The surface we are looking at belongs to HxlR, an HTH-type transcriptional activator from Enterobacterales. It runs from helices studded with arginines, across some strand residues, to a loop of prolines and aromatic rings. Our binder, a helical minibinder of 89 residues, covers it mainly with helix 1, assisted by helices 2 and 4.

Here is the target: MELSDEQKEKFAAICSALSDEDDGLKREVLTHTGNRWSLSIIYALGTRGPLRHAELGRALAGVTQRMLTRTLRHLERDGLISRHDYQQKYPHPHVEYQLTPIGEGILLNMLPMWEWILSNAAAIRDSRERFGND

And here is the starting design: QEELLDELQDLAGYLLTIQESDNPPSAEELEAMVDEYREGFRRMVDESGLSPSTKAAFGAKVDEALDAIARGEDIEPYIDELRAILEAQ

A model of the two together, with the target as the first chain:
Amino acid sequence: MELSDEQKEKFAAICSALSDEDDGLKREVLTHTGNRWSLSIIYALGTRGPLRHAELGRALAGVTQRMLTRTLRHLERDGLISRHDYQQKYPHPHVEYQLTPIGEGILLNMLPMWEWILSNAAAIRDSRERFGND
Amino acid sequence: QEELLDELQDLAGYLLTIQESDNPPSAEELEAMVDEYREGFRRMVDESGLSPSTKAAFGAKVDEALDAIARGEDIEPYIDELRAILEAQ
């Protein structure tokens, strides 16, 4: 298979953007698409709508409170989710998280990549086994 | 009863977010914040549909979980124990 001239041009621009050592933003945003907790949060919010911390904790089997909190902070920092504090004091604060338009865009655009990965998982696993040693 | 567990986890997440912020509260401020919520949780336990013996055990464990939050400790062991108390009734 041969890339078109347009595809070559687009990939050259992507490689240039990823090589920008003074601006790591694009690389950092991409890491969310491969992070199990970030992906699971984005998916849960994209399919269920706004969720509280406890609801996200149940959706993410095995996540600790500390890891969930840290992951939520990183996603919020990067604008993929929004945090809504309803300013409720009794019996406790009411906070919900919601997927932003940027987060929706990442969820939808990473789907074809993950479908390809899943379809090729056996081949990738076989390659690792042939390559890996003790 | 699952709602009570969710409310505690929401509070834990809320306070942990504040503790890990750029301007975290002092230990004294955090303890005061936790104490403010303590009465509310005692009320939720008292107003629950739990049996009297379950209320006592659950309430004591909730207080322990709140103490752990005030000390900046992980609450997962306490959440596990609270869930076990609910499942045992």

Every structure and every effect on binding here comes from a computer model's assessment of the interface, and none is measured. Changes are always in the binder, and each mutant is built on the best design so far.

## Mutant 1: G13T

We begin in helix 1, where Gly13 only grazes the target's His53, Gln65 and Thr69. What we model is G13T, and it appears to impair binding. The threonine rests against target His53 and hydrogen-bonds to it, but contacts shift elsewhere, and binder Glu20 loses its salt bridge to target Arg70. A branched side chain may be nudging the helix out of place.

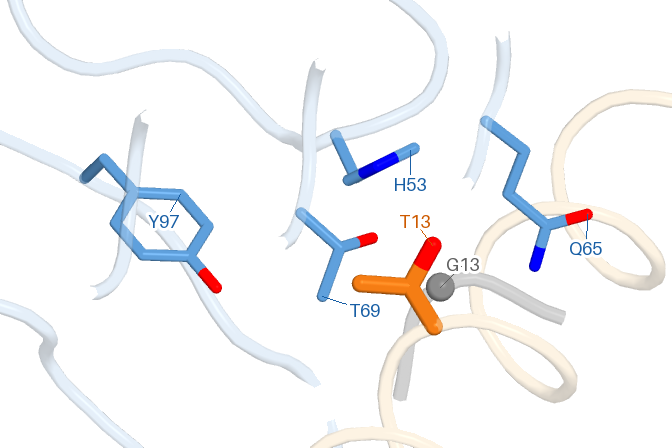
G13T, with the old residue in gray, the new one in orange, and target His53, Gln65, Thr69 and Tyr97 in blue. Only one of the repeated predictions is pictured each time, with dashes for its possible hydrogen bonds; the discussion ignores those that don't recur across predictions.

## Mutant 2: D10Q

Asp10, also in helix 1, lies against target Arg52, forms a salt bridge with it, and hydrogen-bonds to the backbone of target Ala54. The model suggests that D10Q leaves affinity lower than before. Glutamine bonds to the target backbone at both His53 and Ala54, but the salt bridge to Arg52 goes, as does the one from binder Asp6. Neutral hydrogen bonds seem a poor substitute for the charge.

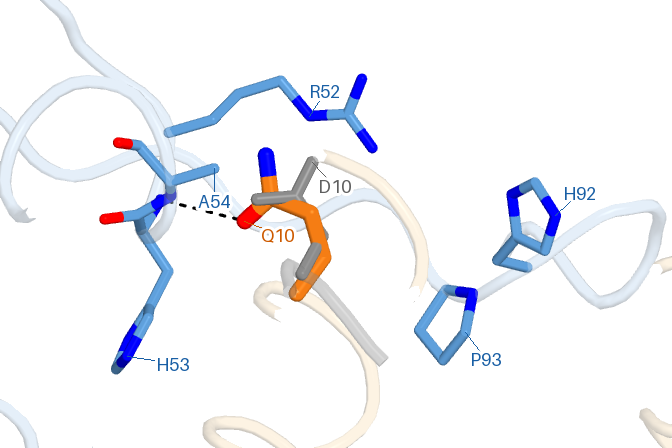
D10Q beside target Arg52, His53 and Ala54.

## Mutant 3: D10Y

Now the same aspartate, the partner of target Arg52, becomes tyrosine. Following D10Y, the complex is predicted to be far less stable. The model cannot place this binder reliably, so we have no new contacts to read. Presumably a large neutral ring is a poor fit where a small acid sat.

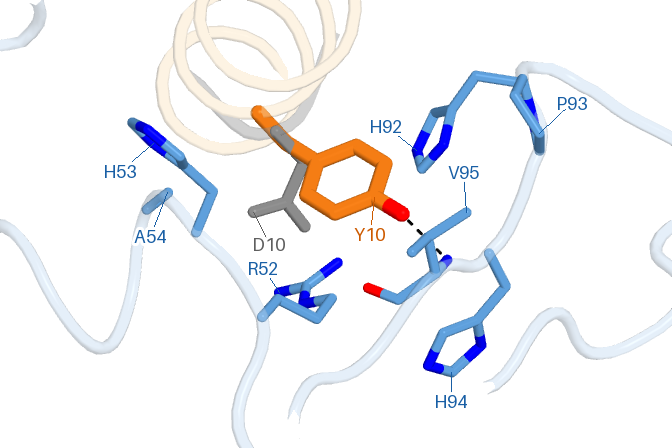
D10Y with target Arg52, His53, Ala54 and His92 to Val95.

## Mutant 4: Y14K and R43F

Tyr14 in helix 1 rests on the target's Pro93 and Val95, while Arg43 in helix 2 has no lasting partner on the target. Judged against the best design so far, the Y14K and R43F mutant has a much looser predicted hold. Lys14 trades that packing for a salt bridge to target Asp85, Phe43 stays unengaged, and salt bridges from binder Asp6 to target Arg52 and from binder Asp74 to target Arg66 disappear. Losing the ring is the likelier cause, though we cannot separate the changes.

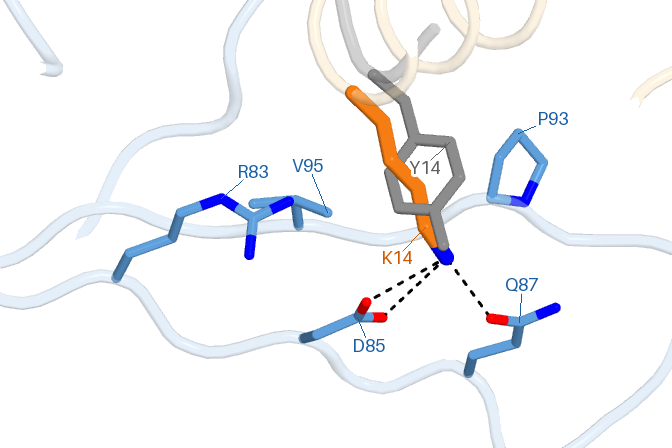
Y14K among target Arg83, Asp85, Pro93 and Val95.

## Mutant 5: E20V and R43K

Glu20 in helix 1 forms salt bridges with target Arg66 and Arg70, and its backbone hydrogen-bonds to target Arg73. With E20V, plus R43K at the unengaged helix 2 position, we get a predicted hit comparable to the best design so far. Val20 keeps the backbone bond and leans on Arg73, while Lys43 finds no partner. The new packing may offset the lost salt bridges. A tie is not carried forward.

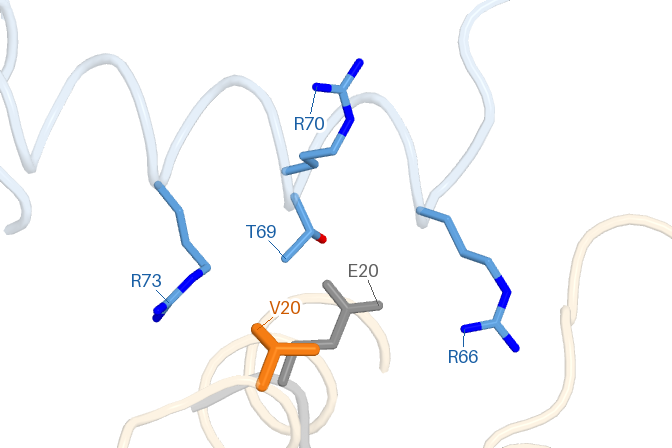
E20V facing target Arg66, Thr69, Arg70 and Arg73.

## Mutant 6: R43Q and E76D

The binder's Glu76, in helix 4, lies against target Thr64 and Gln65 and hydrogen-bonds to the Gln65 backbone. If E76D is tested together with R43Q, the model says it should come out level with the best design so far. Asp76 keeps the hydrogen bond without the packing, and Gln43, unlike the arginine, bonds to target Tyr90. These differences may be minor, or they may cancel.

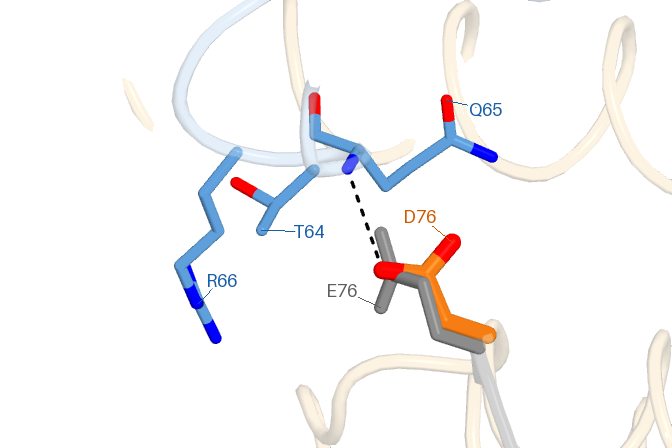
E76D next to target Thr64, Gln65 and Arg66.

## Mutant 7: Y14E and D22I

We return to Tyr14, on target Pro93 and Val95, and also change Asp22, a loop residue with no consistent target contact. The modeled pair, Y14E and D22I, appears to weaken binding. Glu14 forms a salt bridge with target Arg83, and Ile22 remains free. Both charges at position 14 have now found a partner in a losing mutant, which suggests that covering the nonpolar patch matters more, although neither was tried alone.

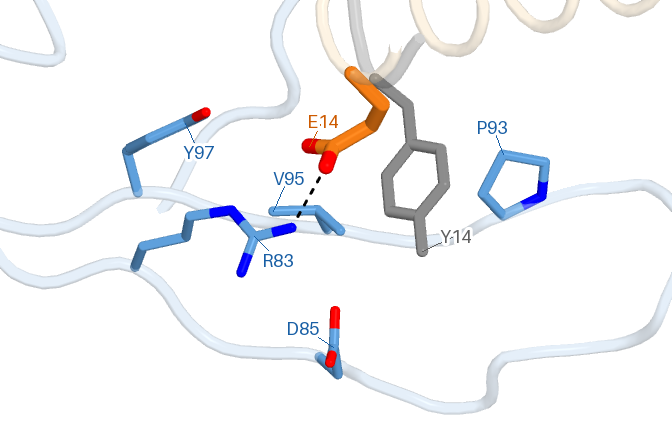
Y14E with target Arg83, Asp85, Pro93 and Val95.

## Mutant 8: Y37V

Tyr37 in helix 2 sits against His92 and Pro93 of the target's loop. According to the model, Y37V leaves affinity about where it was. Valine meets target Pro91 and His92, while binder Glu7 loses its packing on His92 and binder Glu20 its bridge to target Arg70. A smaller nonpolar group apparently serves here. The starting design is still our best.

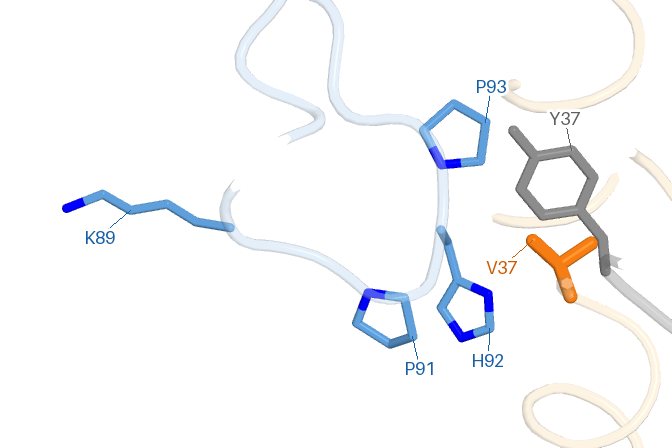
Y37V by target Lys89, Pro91, His92 and Pro93.

## Mutant 9: E76S

This time the binder's Glu76, which contacts target Thr64 and Gln65, becomes serine. Following E76S, the computed complex is more stable. Yet Ser76 only brushes Gln65, and binder Asp74 loses its salt bridge to target Arg66, so the contacts do not explain the gain. Since the aspartate mutant tied, perhaps holding any acid here costs more in shed water than it repays. We carry E76S forward.

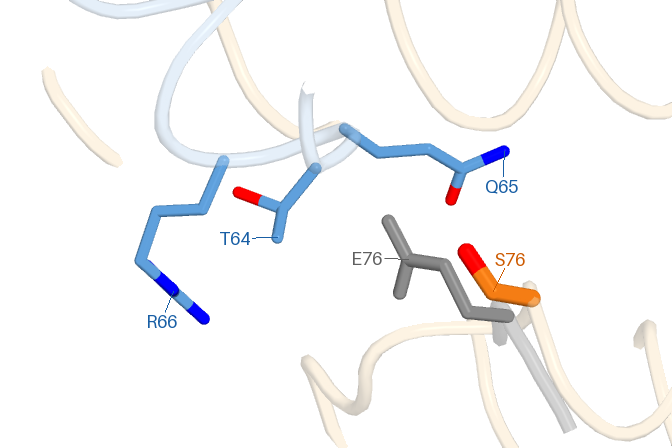
E76S alongside target Thr64, Gln65 and Arg66.

## Mutant 10: L16I

Leu16 in helix 1 nestles against target Gln65, Arg66 and Thr69. Compared with the best design so far, the L16I mutant's modeled hold is looser. Isoleucine touches the same residues, but binder Phe41 comes away from target His92. Branching nearer the backbone may alter how the binder seats itself.

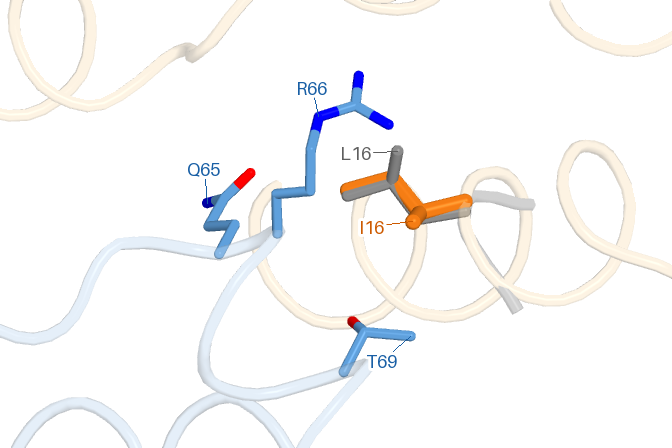
L16I against target Gln65, Arg66 and Thr69.

## Mutant 11: Q9E and E36T

Gln9 in helix 1 touches target Ala54, and Glu36 in helix 2 has no regular contact with the target. A binder with Q9E and E36T is a stronger predicted hit than the best design so far. Glu9 still touches Ala54 and Thr36 remains unengaged, so no new contact accounts for this. Moving negative charge toward the target's arginines might help at longer range, but either change could be responsible. We keep both.

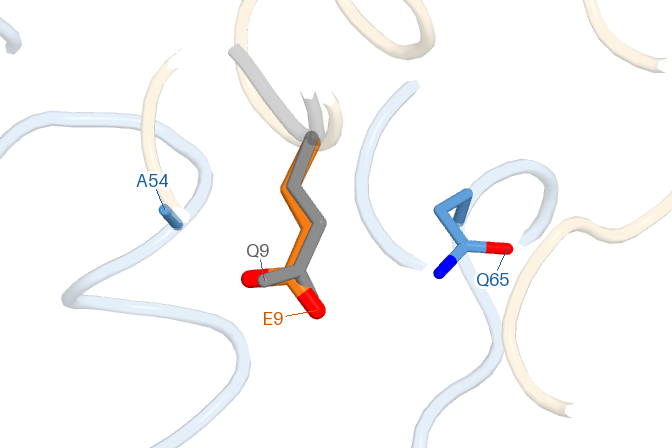
Q9E with target Ala54 and Gln65.

## Mutant 12: T17D and E73D

Thr17 in helix 1 just skims target Thr69, Arg83 and Tyr97, and the binder's loop residue Glu73 makes no persistent contact. If T17D with E73D is tested, it is expected to come out ahead of the best design so far. Asp17 forms salt bridges with target Arg73 and Arg83, and takes over the backbone hydrogen bond to Arg73 from binder Glu20. Asp73 stays free, while binder Met44 settles on target Tyr90. The new bridges plausibly outweigh repulsion from the target's own Glu76 nearby, although T17D is not isolated. Both changes go forward.

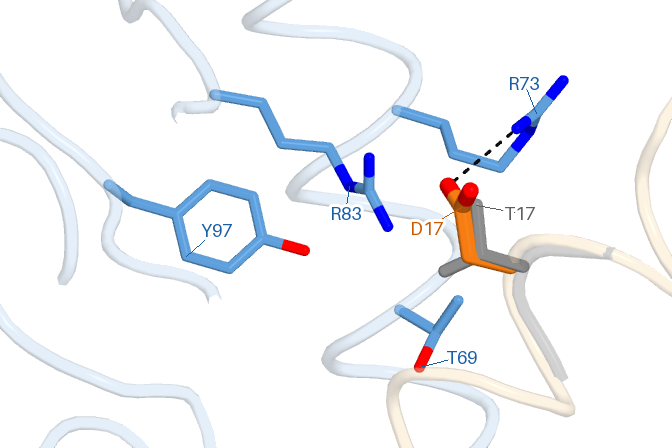
T17D among target Thr69, Arg73, Arg83 and Tyr97.

## Mutant 13: D10K and D74E

Asp10 now holds target Arg52 and the backbone of His53 and Ala54, while Asp74, in a binder loop, hardly reaches target Gln65. Here we model D10K with D74E, and the pair appears to impair binding severely. No trustworthy arrangement of the complex emerges. Given the earlier changes at position 10, the natural suspect is a positive lysine facing a positive arginine.

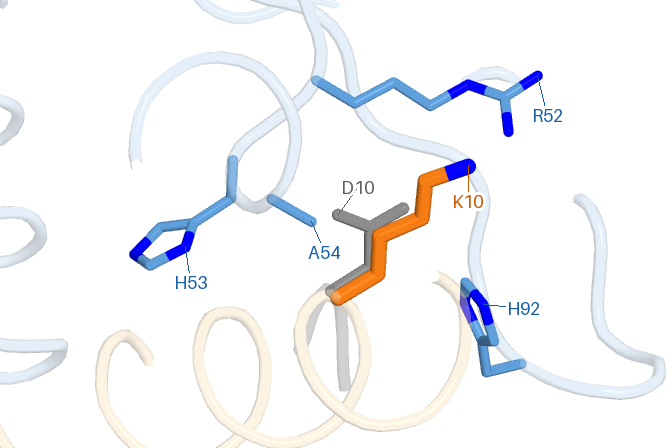
D10K with target Arg52, His53, Ala54 and His92.

## Mutant 14: E7A and A12Y

In helix 1, Glu7 forms a salt bridge with target Arg52, touches Pro91 and hydrogen-bonds to His92, while Ala12 grazes target Gln65. The model suggests that E7A with A12Y leaves affinity essentially unchanged. Ala7 simply rests on His92, Tyr12 lies against Gln65, and packing rearranges along the target's loop. The added ring may compensate for the lost polar contacts. Neither change is kept.

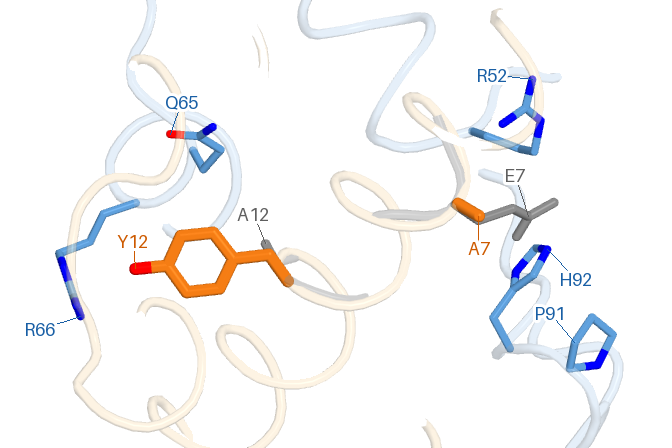
E7A and A12Y with target Arg52, Gln65, Arg66, Pro91 and His92.

## Mutant 15: G13T

G13T comes up again, in a design where Gly13 lightly touches target His53 and Thr69. After this change, the predicted complex is far less stable. Thr13 presses on His53, now without a hydrogen bond. Binder Asp6 loses its bridge to target Arg52, and binder Glu20 its packing on target Arg70. Losses in both backgrounds suggest there is too little room for threonine.

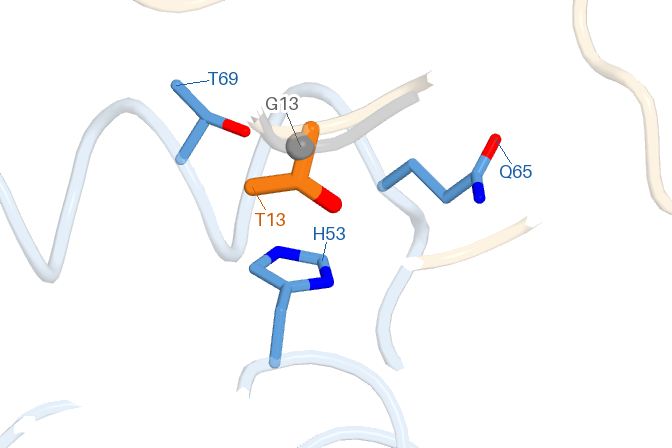
G13T near target His53, Gln65 and Thr69.

## Mutant 16: D10W

D10W puts tryptophan in place of the aspartate that grips target Arg52 and the adjoining backbone. Against the best design so far, this mutant's computed hold is far looser. Its placement is too uncertain to show contacts. As with tyrosine, lost charge and added bulk probably both hurt.

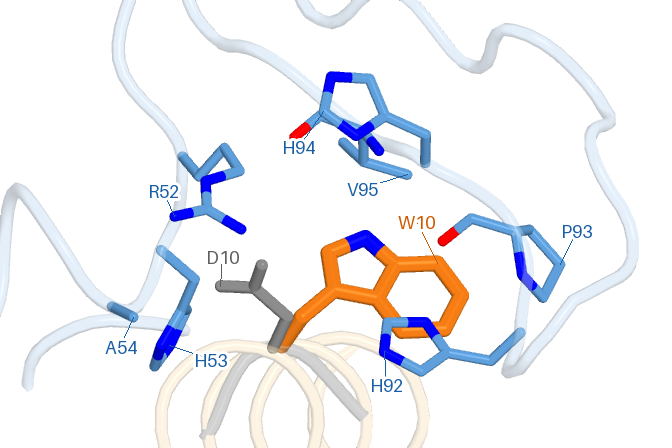
D10W laid onto the earlier design's pose, with target Arg52, His53, Ala54 and His92 to Val95.

## Mutant 17: E3R and D74E

Glu3 in helix 1 forms a salt bridge with target Arg52, and Asp74 scarcely meets target Gln65. With E3R and D74E, the binder is predicted to be a hit comparable to the best design so far. Arg3 has no stable partner, while Glu74 lies against target Thr64 and Gln65 and bonds to the backbone of Gln65 and Arg66. Binder Phe41, Met44 and Ser76 give up some contact, so gains and losses may balance. We keep neither change, but the tie points further toward D10K as the trouble in mutant 13.

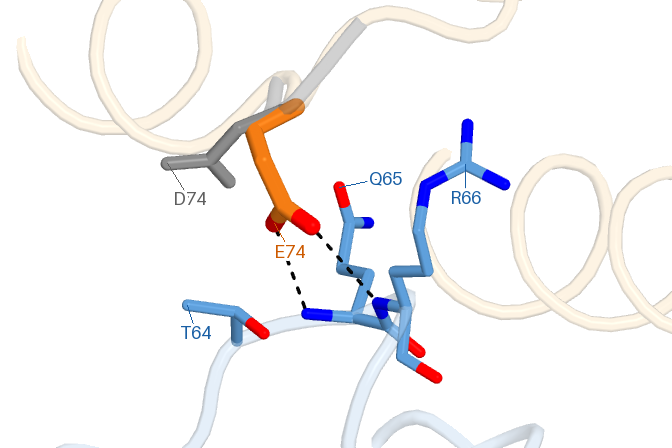
D74E beside target Thr64, Gln65 and Arg66.

## What this target wants

The best design overall is mutant 12, which carries Q9E, T17D, E36T, E73D and E76S. It is predicted to bind far better than the start, and its interface is modeled with confidence.

Here is its sequence: QEELLDELEDLAGYLLDIQESDNPPSAEELEAMVDTYREGFRRMVDESGLSPSTKAAFGAKVDEALDAIARGDDISPYIDELRAILEAQ

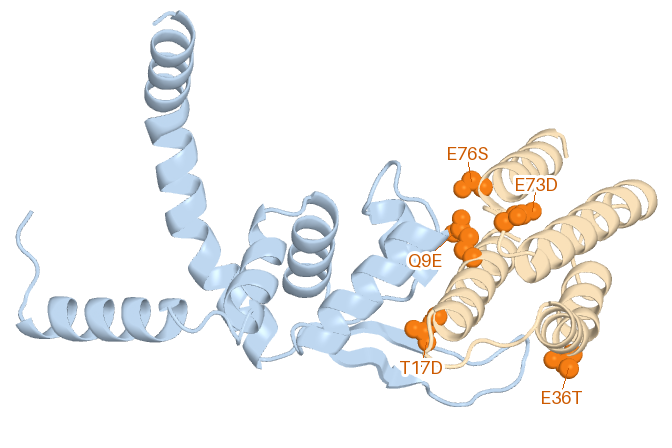
The whole final complex, with the target pale blue, the binder pale orange, and side chains that differ from the start as orange spheres.

The predictions favor an acidic face on helix 1, matched to the target's arginines. Binder Asp10 is the clearest requirement: it engages target Arg52 and the adjoining backbone, and every mutant that replaces it falls behind. Binder Asp6 pairs with target Arg52 and Arg58, and binder Asp17, part of a winning pair of changes, with target Arg73 and Arg83. The acids at binder positions 3, 7 and 20 look more negotiable, each having been replaced in a double mutant that tied.

For shape, the predictions favor glycine at binder position 13, leucine over isoleucine at 16, and probably tyrosine at 14 to cover target Pro93 and Val95. Helix 2 offers nonpolar side chains to the target's loop, with tyrosine or valine serving at 37, and at binder position 76 a small neutral serine is preferred to an acid.

What to avoid, on these predictions, is a neutral, bulky or positive residue at 10, threonine at 13, and probably a charge at 14. And be wary of judging a change by the contact it adds, because several mutants here gain a hydrogen bond or salt bridge and still lose predicted affinity.